# Antibody Fv substitutions against 50S ribosomal protein L30P

The target was 50S ribosomal protein L30P from Parvarchaeum.

Target sequence: MEKLAVIKIRSSISKSNLINKSLRVLGLKKLYSCTIINDSEVNRGILKNIESVITYGEIDANTLSKLLIKRGMISNKKRIAASEQDINAFCDSFLKNEKKLNELGIKNMFNLHPPIKGFEKKGKKAPFSLKGAFGYRGKEINNLLERMI

Starting Fv, numbered sequentially along each chain: VH: DVQLQESGPSLVKPSQTLSLTCSVTGDSITKSFWSWIRKFPGNRLEYMGFVNYFGNTDYNPSLKSRISITRDTSKNQYYLDLNSVTTEDTATYYCANGYFEYWGQGTLVTVSA VL: DIVLTQSPATLSVTPGNSVSLSCRASQSVDYDLHWYQQKSHESPRLLIKYADILESGIPSRFSGSGSGTDFTLSINSVETEDFGMYFCQQDDSSPPTFGGGTKLEIK

Backbone model:
């Protein structure tokens, strides 16, 4: 049922091979790339290994719809073309596990801009729980995504 | 299990439009995106294009504006139209899902006067 | 377009021996390289996805390796059912492209 949006917010150049392999499995190649994954024990374990370079939380239907409209790419230069109503209906079904993103022929990787007004006060090297940016942020992922789409 | 079957003419004259149908059974075509691939004599494979859930298409630039891929969800079918064919379009045509995980049997189309 | 060059074009082998098939990309495709088998009068069958992940139902004697530009499909102890064509395919860059194939035939 639940879906997590995961955003790479720090460079991984100097990080371990395990961290970089975990990012590869998730498709998080570039800084400020975003992927959508199922909330499972396996995926939570992967996210824990890379927590210091990502932020993540539960994406809602409204935010997902905006993400697909603005960043959904069916090829290198071509976006999804559909009415806002049809995209909203798809997103509702996706969050219920009735549809999959691969039905659209898109890569499950969305290139975002740096957030308008930046990250949290303590920066990208501190966890969200301590007023920083990395790690689990719950539903606050939607507010961050709005500033990065 | 999802199965794909190509159908259409086996012989097409130059300058005509090649039209093929892919019939999908075992699941709804609305649950994936769908591709056409062709295999030329000499074993060269070429991706042609796909159609997705919303009816959006992506086409190989090598086919320029000669190609059209469409679908009919009520018939659970999708289609290939290739305009202005030449003998160089002689190939075995396959339908497949968008990630090329499962393929139809293939159908040989010969373009000859 | 990314060109995939497969070698050798033809590989003759006695059943029971092991072989390796090469696929070389004209630019990095990262790990987005897949391997297919096509036997006579059959459609292509996916064997290996993302360079090294064995597709469900494929015998463990098949394996893949490599990243970037150089990739290898290995068949440990070839069986008579393994003869046919083998293709690599990339989908890192649009359009997806296929290699020219390697024919595996009985010696």
């Amino acid at each position: 049922m639940e879906k997590l949006a995961v955003i790479k917010i720090r460079s991984s150049i100097s990080k371990s091979n395990l961290i970089n392999k975990s990012l590869r499995v998730l498709g998080l190649k570039k800084l400020y790339s975003c992927t959508i994954i199922n909330d499972s024990e396996v995926n939570r374990g992967i996210l824990k290994n890379i927590e210091s370079v990502i932020t993540y939380g539960e994406i809602d239907a409204n935010t997902l719809s905006k993400l697909l409209i603005k960043r959904g790419m069916i090829s290198n230069k071509k976006r999804i073309a559909a009415s806002e109503q049809d995209i909203n209906a798809f997103c509702d079904s996706f969050l219920k596990n009735e549809k999959k993103l691969n039905e659209l022929g898109i890569k499950n990787m969305f290139n975002l801009h740096p957030p308008i007004k930046g990250f949290e006060k303590k920066g990208k090297k501190a966890p969200f729980s301590l007023k920083g940016a990395f790690g689990y942020r719950g539903k606050e992922i939607n507010n961050l995504l709005e500033r990065m789409i | 299990d999802v199965q794909l079957q190509e159908s259409g003419p086996s012989l097409v004259k130059p300058s005509q439009t090649l039209s093929l149908t892919c019939s999908v059974t075992g699941d709804s075509i609305t649950k994936s995106f769908w591709s056409w691939i062709r295999k030329f004599p000499g074993n060269r494979l070429e991706y042609m294009g796909f159609v997705n859930y919303f009816g959006n298409t992506d086409y190989n630039p090598s086919l320029k504006s000669r190609i059209s891929i469409t679908r009919d969800t009520s018939k659970n079918q999708y289609y290939l139209d290739l305009n202005s064919v030449t003998t160089e379009d002689t190939a075995t045509y396959y339908c497949a899902n968008g990630y090329f995980e499962y393929w139809g049997q293939g159908t040989l189309v010969t373009v000859s006067a | 377009d990314i060109v995939l060059t497969q070698s050798p074009a033809t590989l003759s082998v006695t059943p029971g021996n092991s072989v390796s098939l090469s696929c070389r990309a004209s630019q990095s495709v990262d790990y987005d390289l897949h391997w297919y088998q096509q036997k006579s009068h059959e459609s292509p069958r996916l064997l290996i996805k993302y360079a090294d992940i064995l597709e469900s139902g494929i015998p463990s004697r098949f394996s893949g390796s490599g990243s970037g530009t150089d990739f290898t499909l290995s068949i440990n102890s070839v069986e008579t059912e393994d003869f046919g064509m083998y293709f690599c395919q990339q989908d890192d860059s649009s359009p997806p492209t296929f290699g020219g194939g390697t024919k595996l035939e009985i010696k």

All structures and effects described here were predicted computationally, and none was confirmed by experiment.

## Heavy K31->R / heavy Y99->N / light D92->Y

In the starting design, heavy K31 (CDR-H1) grazed target E103, and heavy Y99 (CDR-H3) rested against target N102. Light D92 (CDR-L3) formed a salt bridge with target K29 and a backbone hydrogen bond to target K107. The candidate was predicted to bind better and became the template.

Heavy R31 lay near the like charge of target K100, heavy N99 only brushed target N102, and light Y92 made marginal contact with target N76 and K107. Light S93 gained a hydrogen bond to target N76. These contacts did not readily explain the gain, which could not be assigned to one substitution.

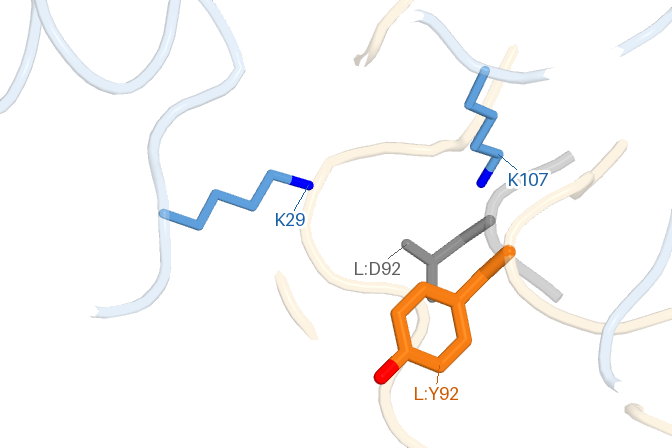
Light D92->Y with target K29 and K107, showing the old side chain in gray, the new one in orange and target residues in blue. These views use one predicted model apiece and draw its polar contacts as dashes; a bond that most other predictions lack is treated as absent in the text.

## Heavy G55->E

Heavy G55, in CDR-H2, had no consistent contact with the target. The substitution was computed to be favorable and was carried forward. The glutamate also made no lasting contact, so any benefit was presumably indirect, perhaps through loop conformation or long-range attraction to the lysine-rich target.

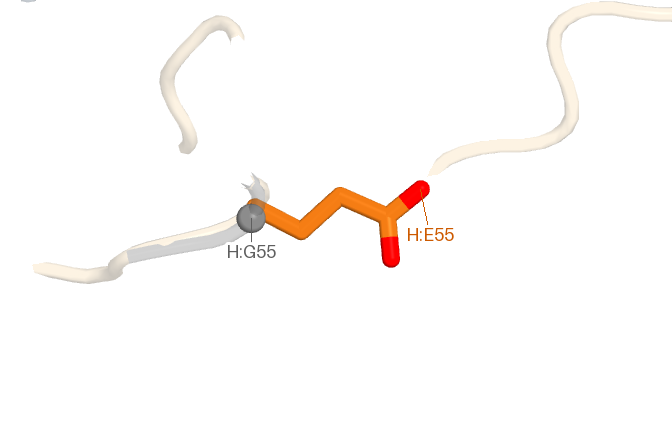
Heavy G55->E, with no target residue near enough to be drawn.

## Heavy S32->N

Heavy S32, in CDR-H1, was hydrogen-bonded to target N102. The calculation favored asparagine, and this candidate became the template.

Heavy N32 only skimmed target E103 and L104, but its neighbor R31 gained a salt bridge with target E98 and a backbone hydrogen bond to target K99, despite approaching that lysine's positive charge. Heavy F33 lost its contact with target N102, and heavy N52 let go of target L104. The gain may have come from reseating the loop along this stretch of the target.

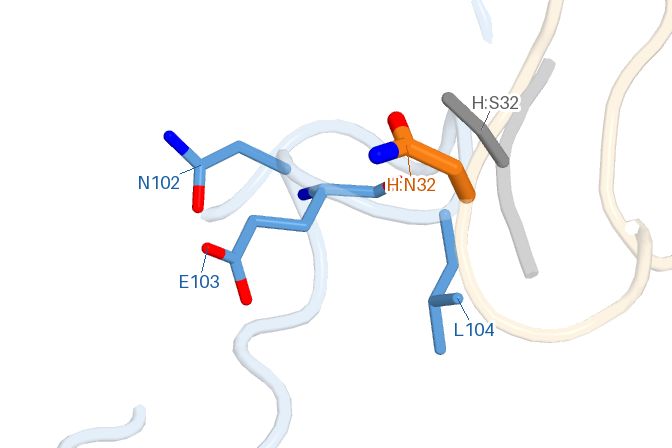
Heavy S32->N with target N102, E103 and L104.

## Heavy N56->Q / heavy N99->D / light Y92->E

Heavy N56 (CDR-H2) lay against target I74 and A81 and hydrogen-bonded to the A81 backbone. In this template, heavy N99 bonded to the backbone of target N102, while light Y92 grazed target K29 and N76. The combination was predicted to bind worse and was dropped.

Heavy Q56 added contact with target I80 and a bond to the target R79 backbone, and light E92 restored a salt bridge with target K29. However, heavy D99, which lacks an amide donor, no longer bonded to target N102, and heavy R31 lost its bonds to target E98 and K99. These losses may have outweighed the additions, although no substitution was isolated.

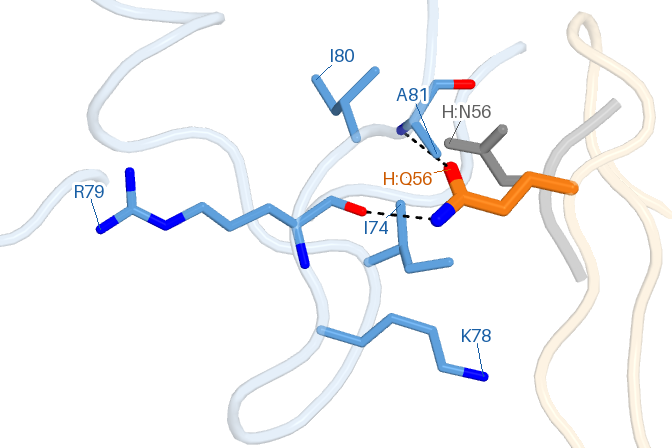
Heavy N56->Q with target I74, K78, R79, I80 and A81.

## Heavy R31->P / heavy N32->S / heavy E55->G

Heavy R31 engaged target E98 and K99, heavy N32 lightly touched target E103 and L104, and heavy E55 had no regular partner. Together the substitutions were computed to be strongly unfavorable, and the template was kept.

Heavy P31 and G55 made no persistent contacts, and heavy S32 sat against target E103. Heavy F33 lost its backbone bond to target E103 and its packing with target L104. Proline could not supply the salt bridge and may have distorted CDR-H1, but the candidate also reversed two favorable substitutions, so the cause was probably shared.

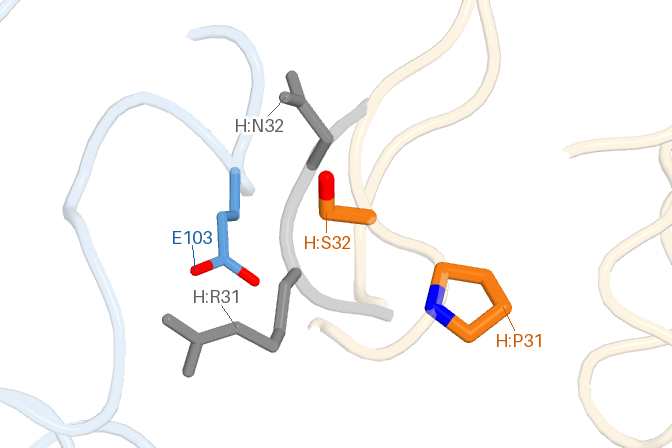
Heavy R31->P / heavy N32->S with target E103, the old binder overlaid on the new pose.

## Heavy F33->M

Heavy F33, in CDR-H1, covered target E103, L104 and G105 and shared a backbone-to-backbone hydrogen bond with E103. Methionine was predicted to be very harmful and was not retained. It touched only target G105, and heavy R31 lost its hold on target E98 and K99. A flexible chain apparently could not replace the broad, rigid ring that braced this segment.

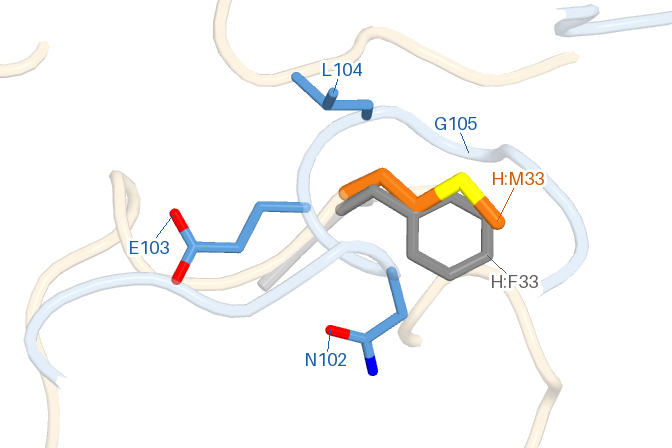
Heavy F33->M with target N102, E103, L104 and G105.

## Heavy F54->S

Heavy F54, in CDR-H2, nestled among target I80, A82, I87, F90 and I106. The serine candidate was predicted to bind far worse and was discarded. It could not be placed reliably on the target, so its contacts were unknown. A small polar side chain would probably leave this hydrophobic pocket unfilled.

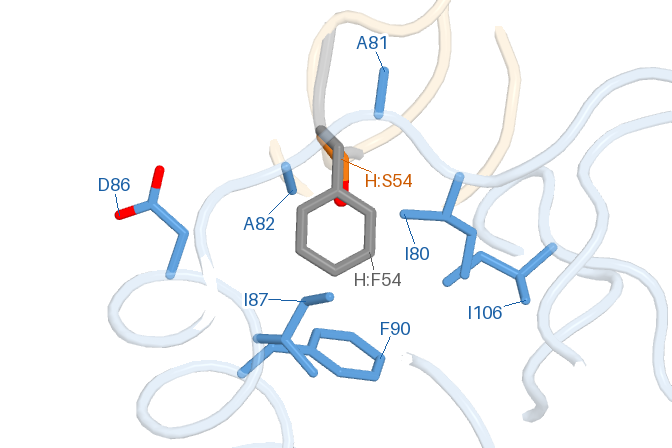
Heavy F54->S overlaid on the earlier design's pose, with target I80, A81, A82, D86, I87, F90 and I106.

## Heavy Y53->P

Heavy Y53, in CDR-H2, leaned on target F90 and formed a main-chain hydrogen bond with target L104. The calculation strongly disfavored proline, leaving the template unchanged. The Fv adopted a different pose, with heavy P53 against target I46. Proline lacks both an aromatic ring and a backbone NH, and it restricts loop geometry, any of which could have undermined the original fit.

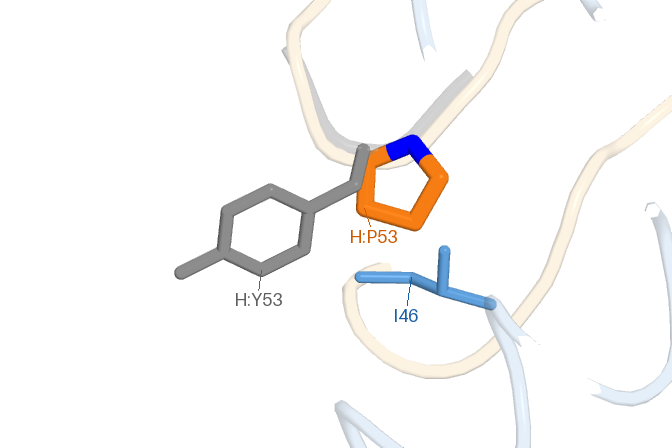
Heavy Y53->P with target I46, the old binder overlaid on the new pose.

## Heavy F33->D / heavy N56->K / light Y31->D

Heavy F33 spanned target E103 to G105, heavy N56 contacted target I74 and A81, and light Y31 (CDR-L1) lay against target R24. This set was expected to hurt binding severely and was rejected. No dependable pose emerged. Aspartate at heavy 33 would put a negative charge on a packing surface beside target E103, a plausible cause that could not be separated from the other two changes.

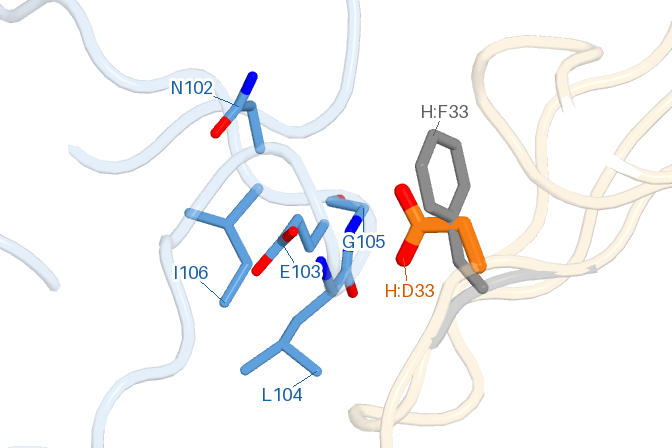
Heavy F33->D overlaid on the earlier design's pose, with target N102, E103, L104, G105 and I106.

## Heavy F33->V / heavy D58->N / light Y92->I

Heavy F33 packed along target E103 to G105, heavy D58 (CDR-H2) was hydrogen-bonded to target S75, and light Y92 brushed target K29 and N76. The candidate was predicted to bind much worse and was set aside.

Heavy V33 still touched target E103 and L104 but lost G105 and the backbone bond. Heavy N58 only grazed target I74 and S75, light I92 only grazed target K107, and heavy R31 again lost its bonds. The result was consistent with a need for the ring at heavy 33, though the missing bond to target S75 may also have contributed.

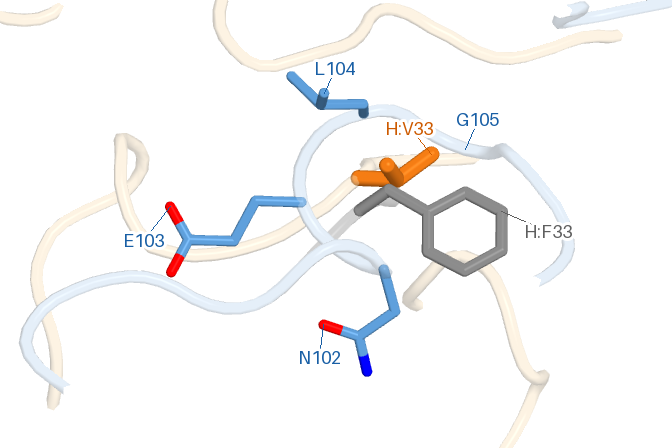
Heavy F33->V with target N102, E103, L104 and G105.

## Light Y92->P

Light Y92 made only glancing contact with target K29 and N76. Proline was predicted to be harmless but offered no clear gain, so tyrosine stayed. Light P92 formed a backbone hydrogen bond to target N76. The tyrosine ring therefore seemed to contribute little at this peripheral position.

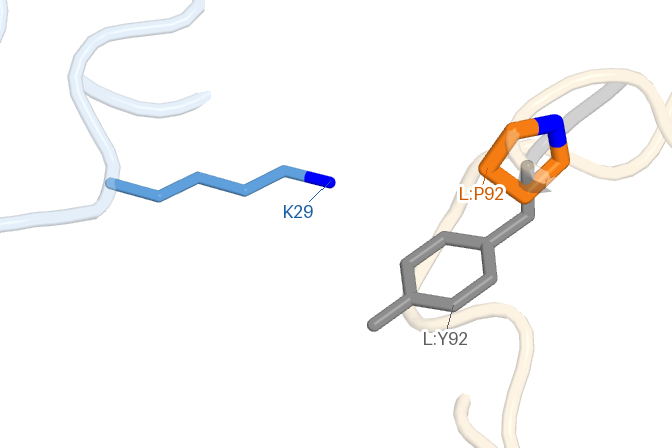
Light Y92->P with target K29.

## Heavy D58->E

The template's heavy D58 was hydrogen-bonded to target S75. Glutamate was computed to be unfavorable and was not adopted. It touched target S75 without bonding to it, and new contacts elsewhere, including heavy F54 with target D86, did not compensate. Since the charge was preserved, the extra methylene probably misplaced the carboxylate.

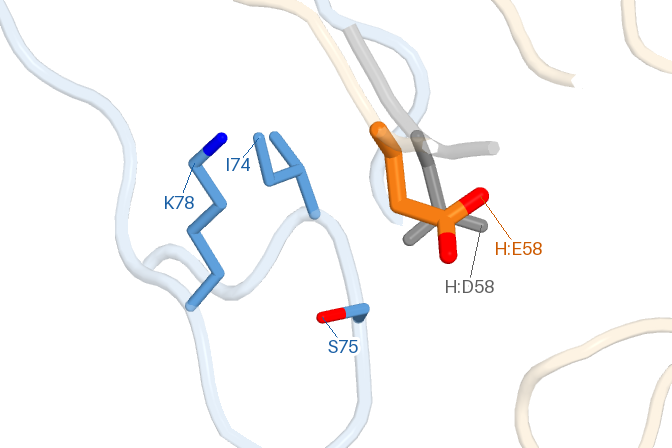
Heavy D58->E with target I74, S75 and K78.

## Heavy D58->Q

This candidate replaced the same partner of target S75 with a longer, neutral side chain. It was predicted to bind worse, and the aspartate was kept. Heavy Q58 merely skimmed target I74 and S75, while CDR-H1 traded the heavy R31 bonds for contacts with target N102. Asparagine, glutamate and glutamine all lost the bond to target S75, suggesting that it depended on both short length and a carboxylate.

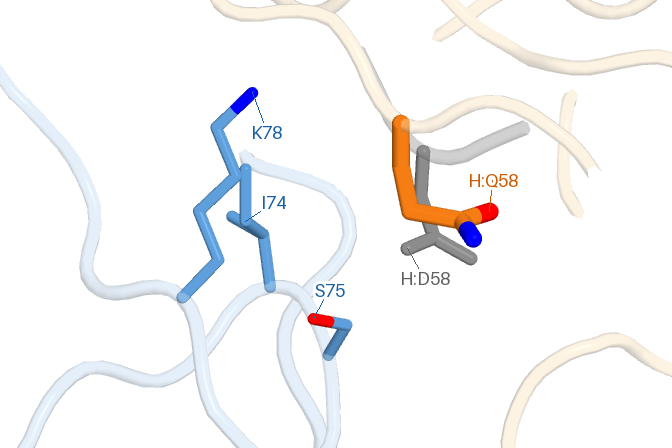
Heavy D58->Q with target I74, S75 and K78.

## Heavy R31->G / heavy F50->R / light Y31->F

Heavy R31 bonded to target E98 and K99, heavy F50 (CDR-H2) rested on target I74, and light Y31 on target R24. The combination was strongly disfavored by the calculation and was not carried forward.

The pose shifted, putting heavy G31 loosely near target E41 and G45, heavy R50 against target S16 and L18, and light F31 against target K125. The hydrogen bonds from heavy D58 and N99 disappeared. Losing the salt bridge and placing a charge beside target I74 could each have displaced the Fv, but neither was tested alone.

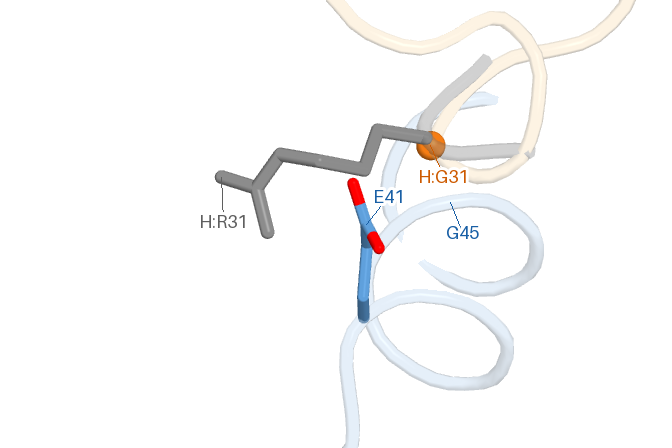
Heavy R31->G with target E41 and G45, the old binder overlaid on the new pose.

## Final design and target preferences

The best design carried heavy K31->R / heavy S32->N / heavy G55->E / heavy Y99->N / light D92->Y. It was predicted to bind far better than the starting Fv, with a confidently modelled interface.

Final sequence: VH: DVQLQESGPSLVKPSQTLSLTCSVTGDSITRNFWSWIRKFPGNRLEYMGFVNYFENTDYNPSLKSRISITRDTSKNQYYLDLNSVTTEDTATYYCANGNFEYWGQGTLVTVSA VL: DIVLTQSPATLSVTPGNSVSLSCRASQSVDYDLHWYQQKSHESPRLLIKYADILESGIPSRFSGSGSGTDFTLSINSVETEDFGMYFCQQDYSSPPTFGGGTKLEIK

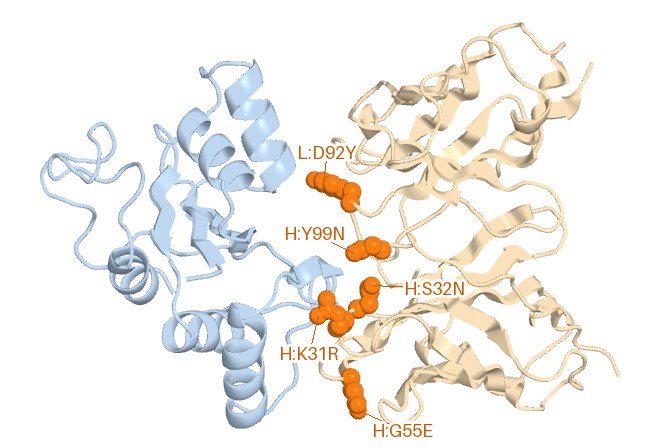
The final complex, with the target in pale blue, the binder in pale orange and side chains that differ from the start as orange spheres.

The predictions favored an aromatic core: heavy F54 in the pocket around target I80, I87, F90 and I106, heavy Y53 against target F90, and heavy F33 along target E103 to G105. Single substitutions to serine, proline and methionine, respectively, each carried a large predicted cost. Heavy F50 on target I74 and light Y31 on target R24 extended the packing, but were changed only in combinations.

Around this core, the calculations favored a short carboxylate at heavy 58 for target S75 and asparagine at heavy 32, which appeared to help heavy R31 reach target E98. Glutamate at heavy 55 was preferred to glycine without any steady contact. The best model also used asparagines at heavy 52, 56 and 99 to bond to the target backbone, and light D30 and D52 to pair with target K29 and R24. Light 92 accepted either tyrosine or proline.

The predictions argued against removing the core rings, lengthening heavy 58, or accepting extra contacts at the expense of the CDR-H1 bonds to target E98 and K99.